The target is the small subunit of a bacterial acetolactate synthase, the regulatory part of an enzyme of branched-chain amino acid synthesis. The site is a patch of strands and loops beside a helix, where exposed hydrophobic side chains lie among charged ones. The binder is an antibody Fv with a heavy chain (HC) and a light chain (LC).

Target sequence: MQHTISVLTEDHPGVLSRLAGLVARRGYNVSSLSVGKTDCKGFSRFTLVVEGDDEAVGQIVKQLEKLVETVEVKKLSNSPFVERWMTLVKVKAPLEIRPLVLQTAEVFRSRVVDVGEEALVFESTGDRGKVQAFLEAVRPFGVLEVASSGAVAMGRGGFAESHPDHGHKVPEYITTHGRK

Starting Fv: VH: EVQLQESGPSLVKPSQTLSLTCSVTGDTSYVTYWSWIRKFPGNKLEYMGYIDEDGDTFYHPSLKSRISITRDTSKNQYYLQLNSVTTEDTATYYCASSLGSVWGAGTTVTVSS VL: DIVLTQSPATLSVTPGDSVSLSCRASQSVGKLLHWYQQKSHESPRLLIKYVKKLESGIPSRFSGSGSGTDFTLSINSVETEDFGMYFCQQLYTNNETFGGGTKLEIK

Computed backbone of the complex, before any changes:
């Protein structure tokens, strides 16, 4: 139902506008869009979460690949991948209930990032389910404001060629028993 | 569309400093860094380094002790300085926009006494 | 440093022949590889971005393929204007190294 797409592009002002225009003009149901520079100069990575069947997702991938600035498009949801959402939630927390609000946030490992007179701001970072569960848990106290990064995602596994022995998976052990 | 043109001396004596200017005209809104590249006799290309839109630089490790890339954004000019040149620095020098999309015409520099 | 090895160093052909030029990287560069043509007394001309994306104005007889470490530039039915030097370049690292080049010359 939801598909996560990673798009590596050239990093210049017109790219965002053309990508957004493609999505809007074609009527795709995009629930999340994020962009940031990569570690390689001149490139940016978009993460899109699109709702649709496999045929609709296949079409958006093909159209993204046709953009002049596109380097690579990956449909991450076809294989194991990692996804993170960072969300800031402002919750009513007057002094009389503040300990309860803090205890609830502790269960979800949400971090206090601002202390106001009548409210607390929490950071919740994790997969979409964790962030949604935290939001539902604090809803009874009163949610005043929510701001989210959207999804950031990449495929699992692999390693750079500069680390062909990533994590050194083969120990240096030798057995003198059978190998002599 | 962006245009680049290199300028500077065609002859430099050994041990002197080579100074080149890249003058840029046209639309630079999509350029995020500017590169210097040189081509040796024998058709070997060497990437020398870049300067980006924040003024940060990268230099080829073999040149790092002798090279400087700077800019004047008010003039849309980018500068290459190569200290203590030898005859091995004889090459055609190019500036290029980010990702190698547009190159200058190149300027040939001979290092000889 | 990522080393790009181009082969052959020289390729002598007759116009109308189809050719393939090789570029091999010492480590994976993904799809961050460009191809350039340089004729005598001219600046390098970008032919292909990101392995296979043809630049505007480049004839369709040029094509690229590969990924990771092994890349190929193909010219289907070489024309007389195609003779010159061909270079690959990786853009994966800040040191955007070039291959040693392949000279395409008339037989």
């Amino acid at each position: 139902m939801q598909h996560t797409i990673s798009v590596l592009t050239e990093d210049h002002p017109g790219v965002l506008s053309r990508l957004a225009g493609l999505v809007a003009r074609r009527g795709y149901n995009v629930s999340s869009l994020s962009v940031g520079k990569t570690d390689c100069k001149g490139f940016s990575r978009f993460t899109l979460v699109v709702e649709g069947d496999d045929e609709a997702v296949g079409q958006i991938v093909k159209q993204l690949e046709k953009l002049v600035e596109t380097v690579e498009v990956k449909k991450l949801s076809n294989s194991p991948f990692v996804e993170r959402w960072m969300t800031l939630v402002k919750v009513k927390a007057p002094l009389e209930i503040r300990p309860l609000v803090l205890q609830t946030a502790e269960v979800f490992r949400s971090r206090v990032v601002d202390v106001g007179e009548e409210a607390l701001v929490f950071e919740s970072t994790g997969d979409r389910g964790k962030v949604q569960a935290f939001l539902e848990a604090v809803r009874p106290f009163g949610v005043l404001e929510v701001a989210s990064s959207g999804a950031v995602a990449m495929g699992r596994g692999g390693f750079a060629e500069s680390h062909p022995d990533h994590g050194h998976k083969v120990p240096e052990y030798i057995t003198t028993h059978g190998r002599k | 569309e962006v245009q680049l043109q290199e300028s500077g001396p065609s002859l430099v004596k050994p041990s002197q400093t080579l100074s080149l200017t890249c003058s840029v005209t046209g639309d630079t809104s999509y350029v995020t860094y500017w590169s210097w590249i040189r081509k040796f006799p024998g058709n070997k290309l060497e990437y020398m380094g870049y300067i980006d839109e924040d003024g940060d630089t990268f230099y080829h490790p073999s040149l790092k002790s002798r090279i400087s890339i700077t800019r004047d954004t008010s003039k849309n000019q980018y500068y290459l300085q190569l200290n203590s040149v030898t005859t091995e620095d004889t090459a055609t020098y190019y500036c290029a926009s980010s990702l190698g999309s547009v190159w200058g015409a190149g300027t040939t520099v001979t290092v000889s006494s | 440093d990522i080393v790009l090895t181009q082969s052959p160093a020289t390729l002598s052909v007759t116009p109308g022949d189809s050719v393939s030029l090789s570029c091999r990287a010492s480590q994976s560069v993904g799809k961050l590889l460009h191809w350039y043509q340089q004729k005598s007394h001219e600046s390098p001309r970008l032919l292909i971005k990101y392995v296979k994306k043809l630049e505007s104005g480049i004839p369709s007889r040029f094509s690229g393929s590969g990924s990771g470490t092994d890349f190929t530039l193909s010219i289907n039915s070489v024309e007389t204007e195609d003779f010159g030097m061909y270079f690959c370049q990786q853009l994966y690292t800040n040191n955007e190294t070039f291959g040693g080049g392949t000279k395409l010359e008339i037989k």

Numbering is sequential along each chain, not by an antibody scheme; binder residues carry HC or LC, and all others are the target's. Every structure and effect described here is computed, and none has been confirmed by experiment.

Initially, HC Leu99, LC Leu32 and LC Tyr50 surround Phe43, while LC Lys49 and LC Tyr50 make polar contacts with Glu10. HC Tyr33 and HC Tyr50 lie against Lys41. Each round is compared with the template, the best design so far, and its mutations are kept only where stated.

In round 1, HC p.Thr32Asn + LC p.Leu32Met is predicted to diminish binding greatly. HC Thr32 only grazes Asp11 and Gly42 in the template, whereas LC Leu32, in CDR-L1, rests on Phe43 and Val71. A more flexible methionine may fit that hydrophobic surface less well, but the variant cannot be placed reliably, and neither mutation can be singled out.

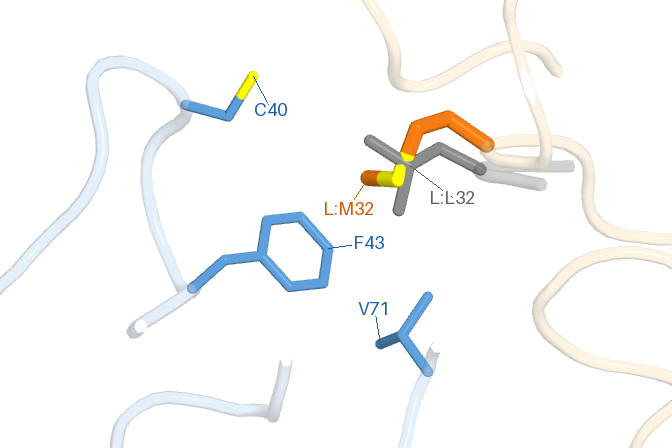
LC p.Leu32Met, overlaid on the template's pose near Cys40, Phe43 and Val71, with the old side chain gray, the new one orange and target residues blue. These views use one predicted model apiece and draw its polar contacts as dashes; the description keeps to bonds found in a majority of the models.

Round 2, HC p.Ser29Asn + LC p.Lys53Gln, gives a poorer predicted binder. HC Ser29 hardly reaches Pro13, but LC Lys53, in CDR-L2, hydrogen-bonds to the backbone of Glu65, Leu67 and Thr70 around a helix end. Backbone carbonyls suit a positively charged donor, so neutral glutamine is plausibly a weaker partner, although no dependable pose shows this.

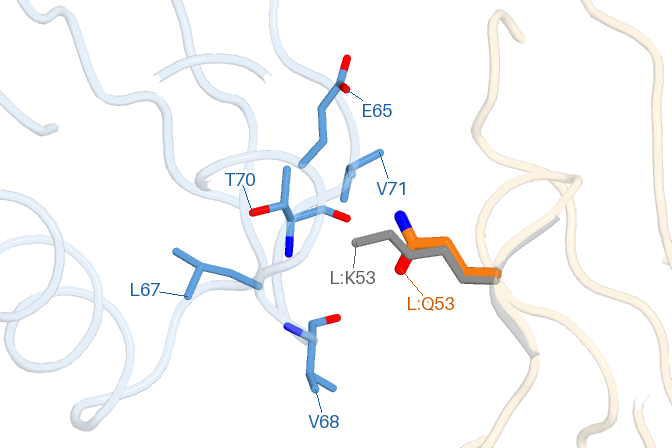
LC p.Lys53Gln, overlaid on the template's pose near Glu65, Leu67 and Thr70.

HC p.Tyr33Ile + HC p.Leu99Ala, in round 3, is predicted to diminish binding sharply. The first mutation removes a CDR-H1 ring lying against Lys41, and the second trims the CDR-H3 side chain covering Glu10 and Phe43. The resulting pose is uncertain, and lost packing at either spot could be responsible.

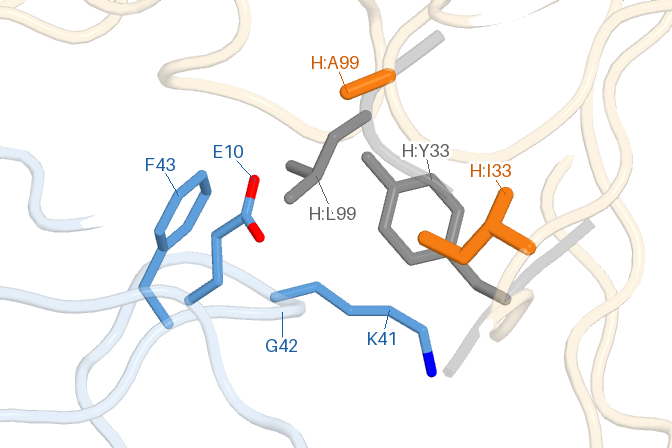
HC p.Leu99Ala and HC p.Tyr33Ile with Glu10, Lys41 and Phe43.

Round 4 tests HC p.Thr32Asn + HC p.Leu99Gly, a much poorer predicted binder. No trustworthy pose emerges. Glycine offers no side chain to Glu10 or Phe43 and may loosen CDR-H3, which looks more costly than altering the light touch of HC Thr32.

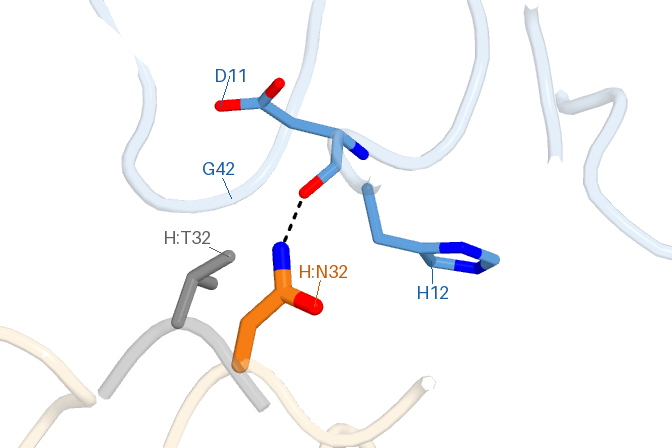
HC p.Thr32Asn with Asp11, His12 and Gly42.

With LC p.Lys53Glu + LC p.Tyr92Asp in round 5, binding is predicted to diminish greatly. LC Tyr92 only brushes Cys40, while the charge reversal at LC 53 replaces a hydrogen-bond donor with a carboxylate that backbone carbonyls should repel. Both mutations also add negative charge near a site containing several acids. These remain inferences, as the placement is unreliable.

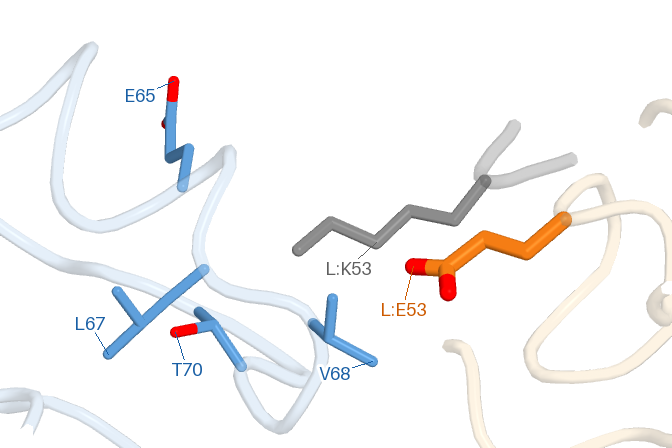
LC p.Lys53Glu with Glu65, Leu67 and Thr70.

Round 6 introduces HC p.Ser29Phe + HC p.Tyr33Asn and yields a far poorer predicted binder. A bulky ring replaces the small serine near Pro13, and asparagine lacks the broad face that HC Tyr33 presents to Lys41. Without a credible pose, crowding and lost packing cannot be told apart.

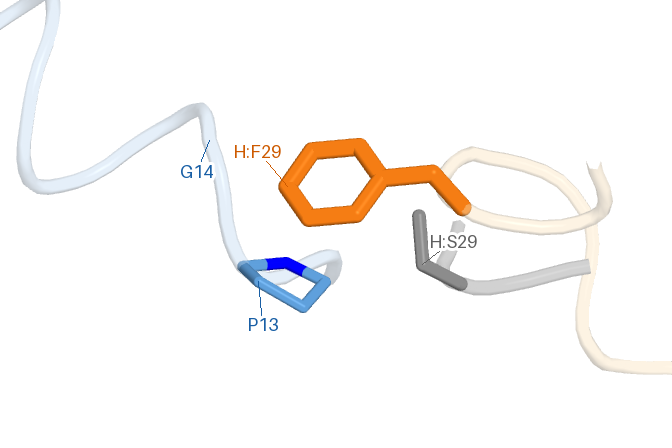
HC p.Ser29Phe, overlaid on the template's pose near Pro13 and Gly14.

In round 7, HC p.Leu99Gly + LC p.Lys31Gly is predicted to diminish binding severely. The pose is again unresolved. LC Lys31 has only marginal contact with Val71 and Glu72, so uncovering Phe43 at HC 99 is the likelier cause, consistent with rounds 3 and 4.

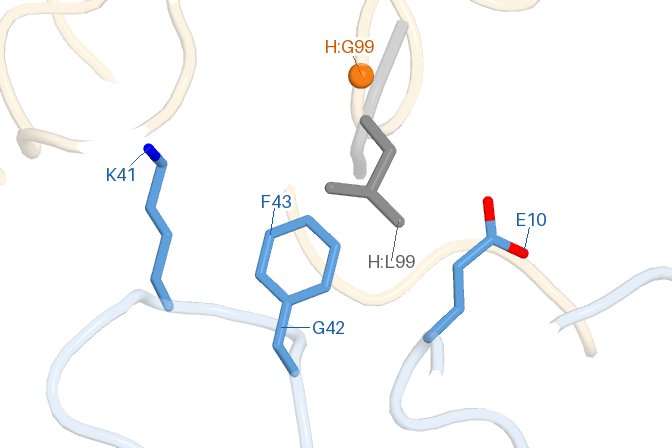
HC p.Leu99Gly with Glu10, Gly42 and Phe43.

Round 8, HC p.Ser101Phe + LC p.Asn95Leu, is predicted to boost binding and becomes the template. Serine at HC 101 makes no consistent contact, but phenylalanine reaches from CDR-H3 to pack against Glu10. LC Lys49 also gains a hydrogen bond to the Val68 backbone. LC 95 stays clear of the target before and after, so the ring is the more evident contributor, though an indirect role for the leucine is possible.

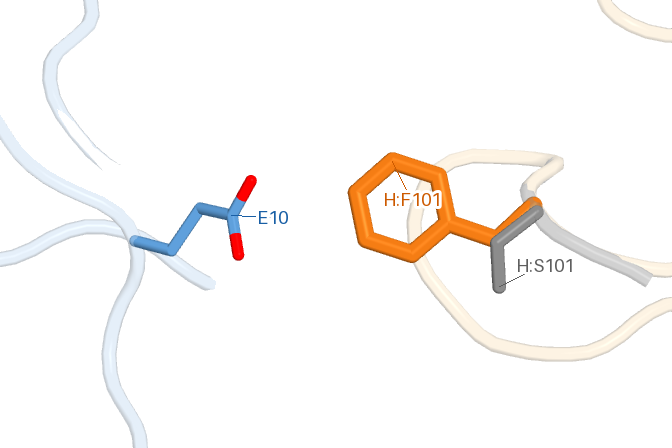
HC p.Ser101Phe beside Glu10, with the earlier binder overlaid on the new pose.

Round 9 combines HC p.Tyr30Phe + HC p.Tyr33Glu + HC p.Phe101Val + LC p.Tyr50His into a much poorer predicted binder. The replaced rings contact His12, Lys41 and Glu10, and LC Tyr50 both hydrogen-bonds to Glu10 and packs against it, Phe43 and Val71. The shorter histidine probably cannot do both jobs, but so many changes and an uncertain pose leave the cause open.

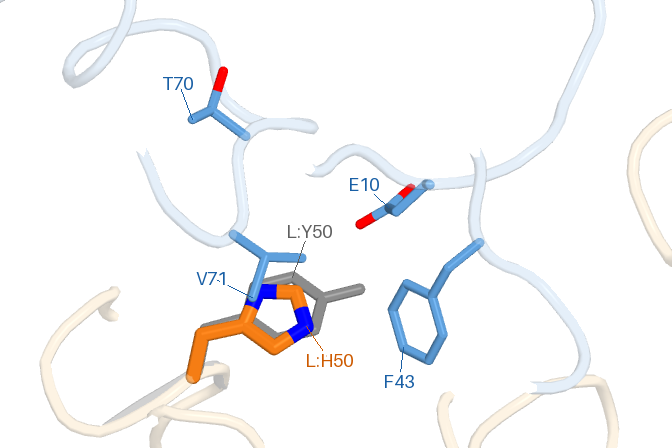
LC p.Tyr50His, overlaid on the template's pose near Glu10, Phe43 and Val71.

HC p.Thr32Asn + HC p.Leu99His, in round 10, makes a better predicted binder, and both mutations are carried forward. Where threonine merely grazes the target, HC Asn32 hydrogen-bonds to the Asp11 backbone and packs against Gly42. HC His99 preserves the leucine's contact with Phe43 while adding packing and a backbone hydrogen bond at Gly42. Polar groups appear to suit this exposed backbone, provided Phe43 stays covered. The same asparagine appears in rounds 1 and 4, which suggests that those losses stem from its partners or that its value depends on context.

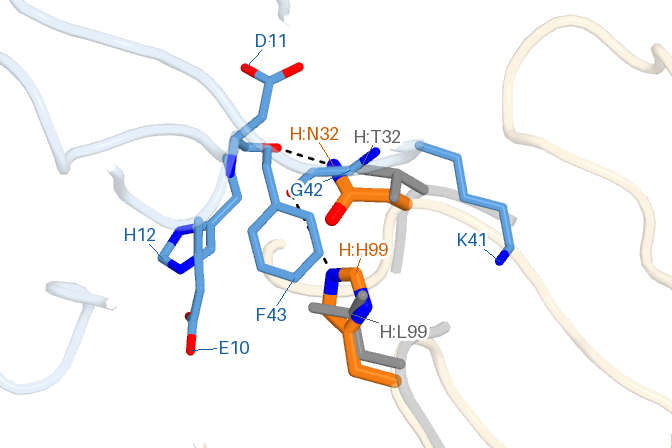
HC p.Leu99His and HC p.Thr32Asn with Asp11, Gly42 and Phe43.

In round 11, HC p.Tyr33Asp + HC p.His99Leu + LC p.Tyr50Glu + LC p.Lys53Leu is predicted to diminish binding greatly. Leucine can form neither the bond from HC 99 to Gly42 nor those from LC 53 to the helix end. Both tyrosine rings are lost, and LC Glu50 would put an acid beside Glu10. Any of these could explain the absence of a reliable pose.

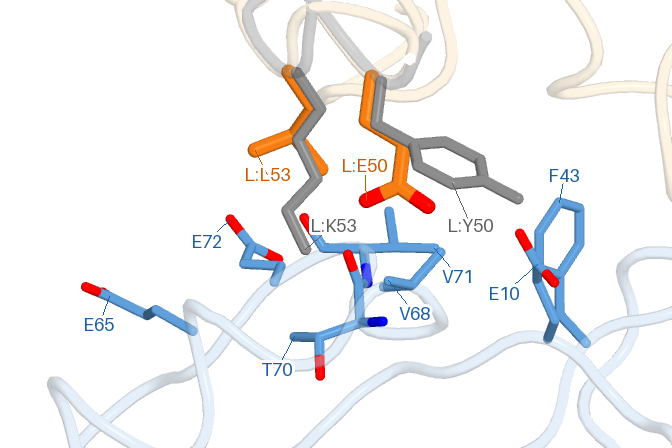
LC p.Tyr50Glu and LC p.Lys53Leu, overlaid on the template's pose near Glu10, Phe43, Glu65 and Thr70.

Round 12, HC p.Tyr30Asn + LC p.Val29Ile + LC p.Glu55Met + LC p.Glu96Gln, is predicted to boost binding and supplies the new template. HC Asn30 still packs against His12, so a ring is apparently unnecessary there. LC 29 and LC 55 make no persistent contact in either form, and LC Gln96 gives up the glutamate's salt bridge and packing with Lys41. The gains lie elsewhere: LC Leu32 reaches Leu8, while LC Gln27 and LC Thr69 meet Phe159 and Ser162 in the target's C-terminal tail. A subtle repositioning may be involved, but the contacts do not identify the mutation responsible.

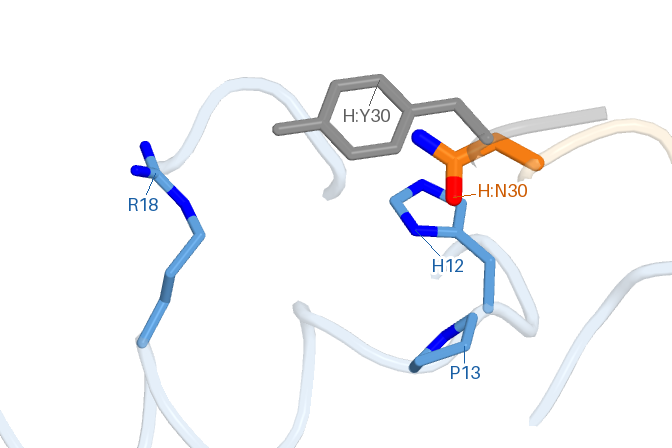
HC p.Tyr30Asn with His12, Pro13 and Arg18.

Round 13 brings HC p.Asp52Tyr + LC p.Lys49Pro + LC p.Tyr50Phe + LC p.Asn94Phe, a far poorer predicted binder. Each mutation removes a polar group in use. In the template, HC Asp52 and LC Lys49 form salt bridges with Lys41 and Glu10 respectively, LC Tyr50 hydrogen-bonds to Glu10, and LC Asn94 bonds to the backbone of Asp39 and Lys41. Hydrophobic substitutes presumably leave these partners unsatisfied, though the variant has no dependable pose.

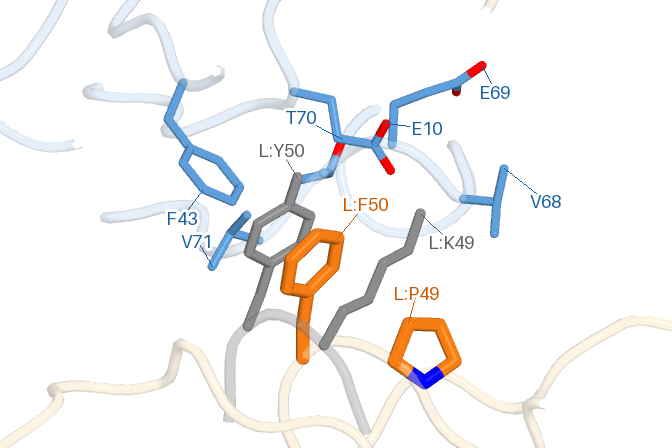
LC p.Tyr50Phe and LC p.Lys49Pro with Glu10, Phe43 and Val68.

For round 14, HC p.Asn32Thr + HC p.Asp54Ser + LC p.Ser28Leu + LC p.Leu91Phe is predicted to diminish binding. HC Thr32 loses the bond to Asp11, and HC Ser54 loses a faint contact with Lys41. LC Leu28 still touches Phe159 but lacks the backbone pairing with Ala160, while LC Phe91 packs on Phe43 as leucine does. HC His99 shifts its backbone bond from Gly42 to Lys41, and contacts with the tail thin out. A new bond from HC Asn30 to His12 evidently does not compensate.

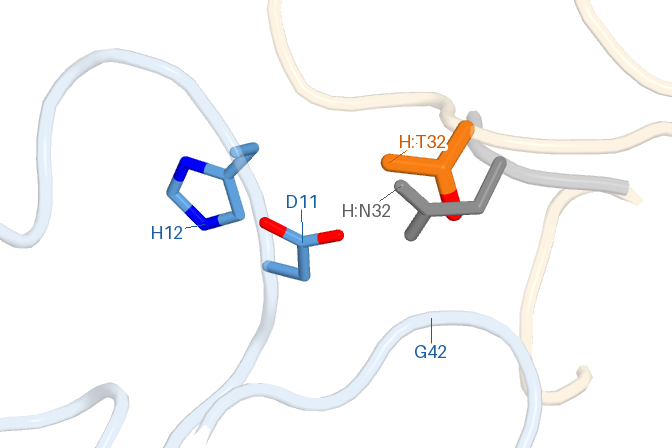
HC p.Asn32Thr with Asp11, His12 and Gly42.

Round 15, HC p.His99Gly + HC p.Phe101Ser + LC p.Tyr92Lys + LC p.Leu95Asn, produces a much poorer predicted binder. Both CDR-H3 positions lose hold of the target, giving up their contacts with Gly42, Phe43 and Glu10. LC Lys49 also loses its bond to Val68, and LC Leu32 leaves Leu8. Since LC 92 stays peripheral and LC 95 out of contact, the stripped CDR-H3 is the probable cause.

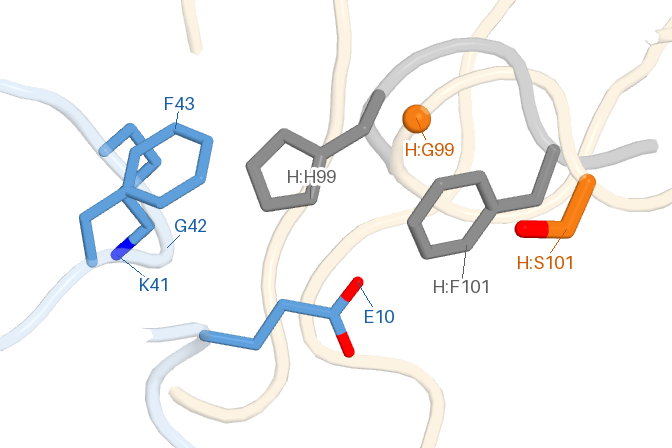
HC p.His99Gly and HC p.Phe101Ser with Glu10, Gly42 and Phe43.

In round 16, HC p.Tyr50Phe + LC p.Ser28Glu + LC p.Leu32Ile + LC p.Leu91Ile is a poorer predicted binder. HC Phe50 stays against Lys41, and both isoleucines keep the leucines' partners, including Phe43. The clear change is at LC 28, where glutamate only skims Phe159 and no longer pairs with the Ala160 backbone. Together with round 14, this suggests that a small residue fits best there, although subtler packing losses cannot be excluded.

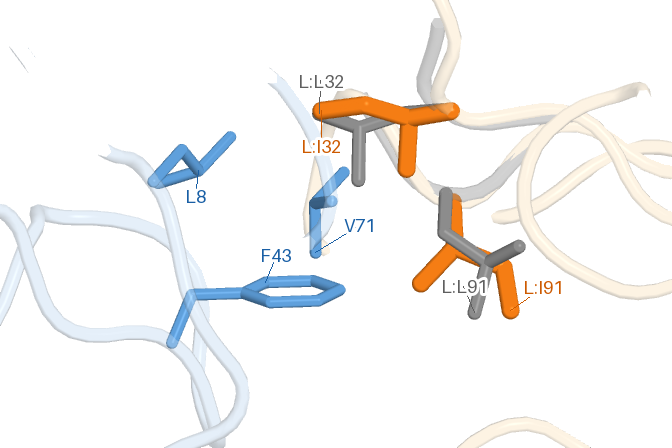
LC p.Leu32Ile and LC p.Leu91Ile with Leu8, Phe43 and Val71.

HC p.Tyr33Thr + HC p.Phe101Ile, in round 17, is predicted to diminish binding greatly. The smaller, branched side chains scarcely reach Lys41 and Glu10, where the rings pack. HC Asn32 slips from Gly42, and LC Arg24 and LC Gln27 lose the tail. New contacts, including HC His99 with Glu10, seem insufficient to replace the broad aromatic faces.

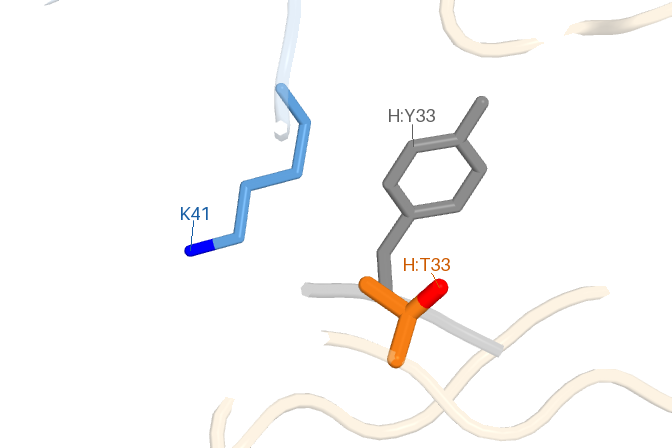
HC p.Tyr33Thr beside Lys41.

The best design overall comes from round 12 and is a far better predicted binder than the start, with a confidently modelled interface. It carries HC p.Tyr30Asn + HC p.Thr32Asn + HC p.Leu99His + HC p.Ser101Phe + LC p.Val29Ile + LC p.Glu55Met + LC p.Asn95Leu + LC p.Glu96Gln. Its LC framework also lies along tail residues Tyr173 to Thr175, through positions that no round mutates.

Final Fv: VH: EVQLQESGPSLVKPSQTLSLTCSVTGDTSNVNYWSWIRKFPGNKLEYMGYIDEDGDTFYHPSLKSRISITRDTSKNQYYLQLNSVTTEDTATYYCASSHGFVWGAGTTVTVSS VL: DIVLTQSPATLSVTPGDSVSLSCRASQSIGKLLHWYQQKSHESPRLLIKYVKKLMSGIPSRFSGSGSGTDFTLSINSVETEDFGMYFCQQLYTNLQTFGGGTKLEIK

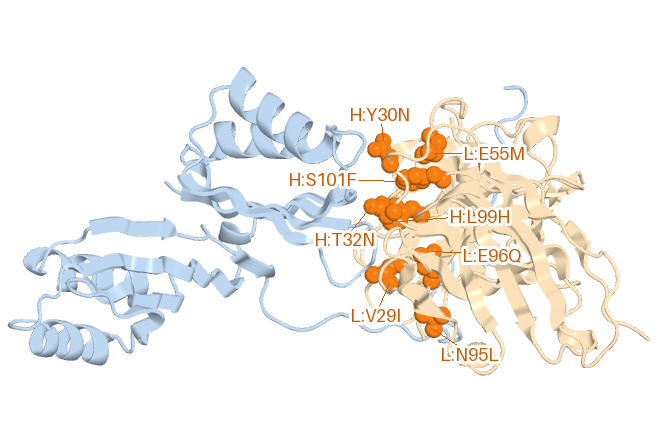
The whole final complex, with the target pale blue, the binder pale orange and side chains that differ from the start as orange spheres.

Because mutations always come in groups, the preferences at single positions are inferred. The predictions favor covering Phe43 and its neighbors with leucines at LC 32 and LC 91, tyrosine at LC 50 and histidine at HC 99. Glu10 is best met by LC Lys49, the LC Tyr50 hydroxyl and a ring at HC 101, and Lys41 by rings at HC 33 and HC 50 together with HC Asp52. Exposed target backbone suits hydrogen-bonding side chains: HC Asn32, HC His99, LC Lys53 and LC Asn94. A small serine at LC 28 suits pairing with the tail. The predictions disfavor glycine or alanine at HC 99, nonaromatic residues at HC 33 and HC 101, larger residues at LC 28, and any loss of the donors at LC 49, LC 50 and LC 53, including replacement by acids at the latter two.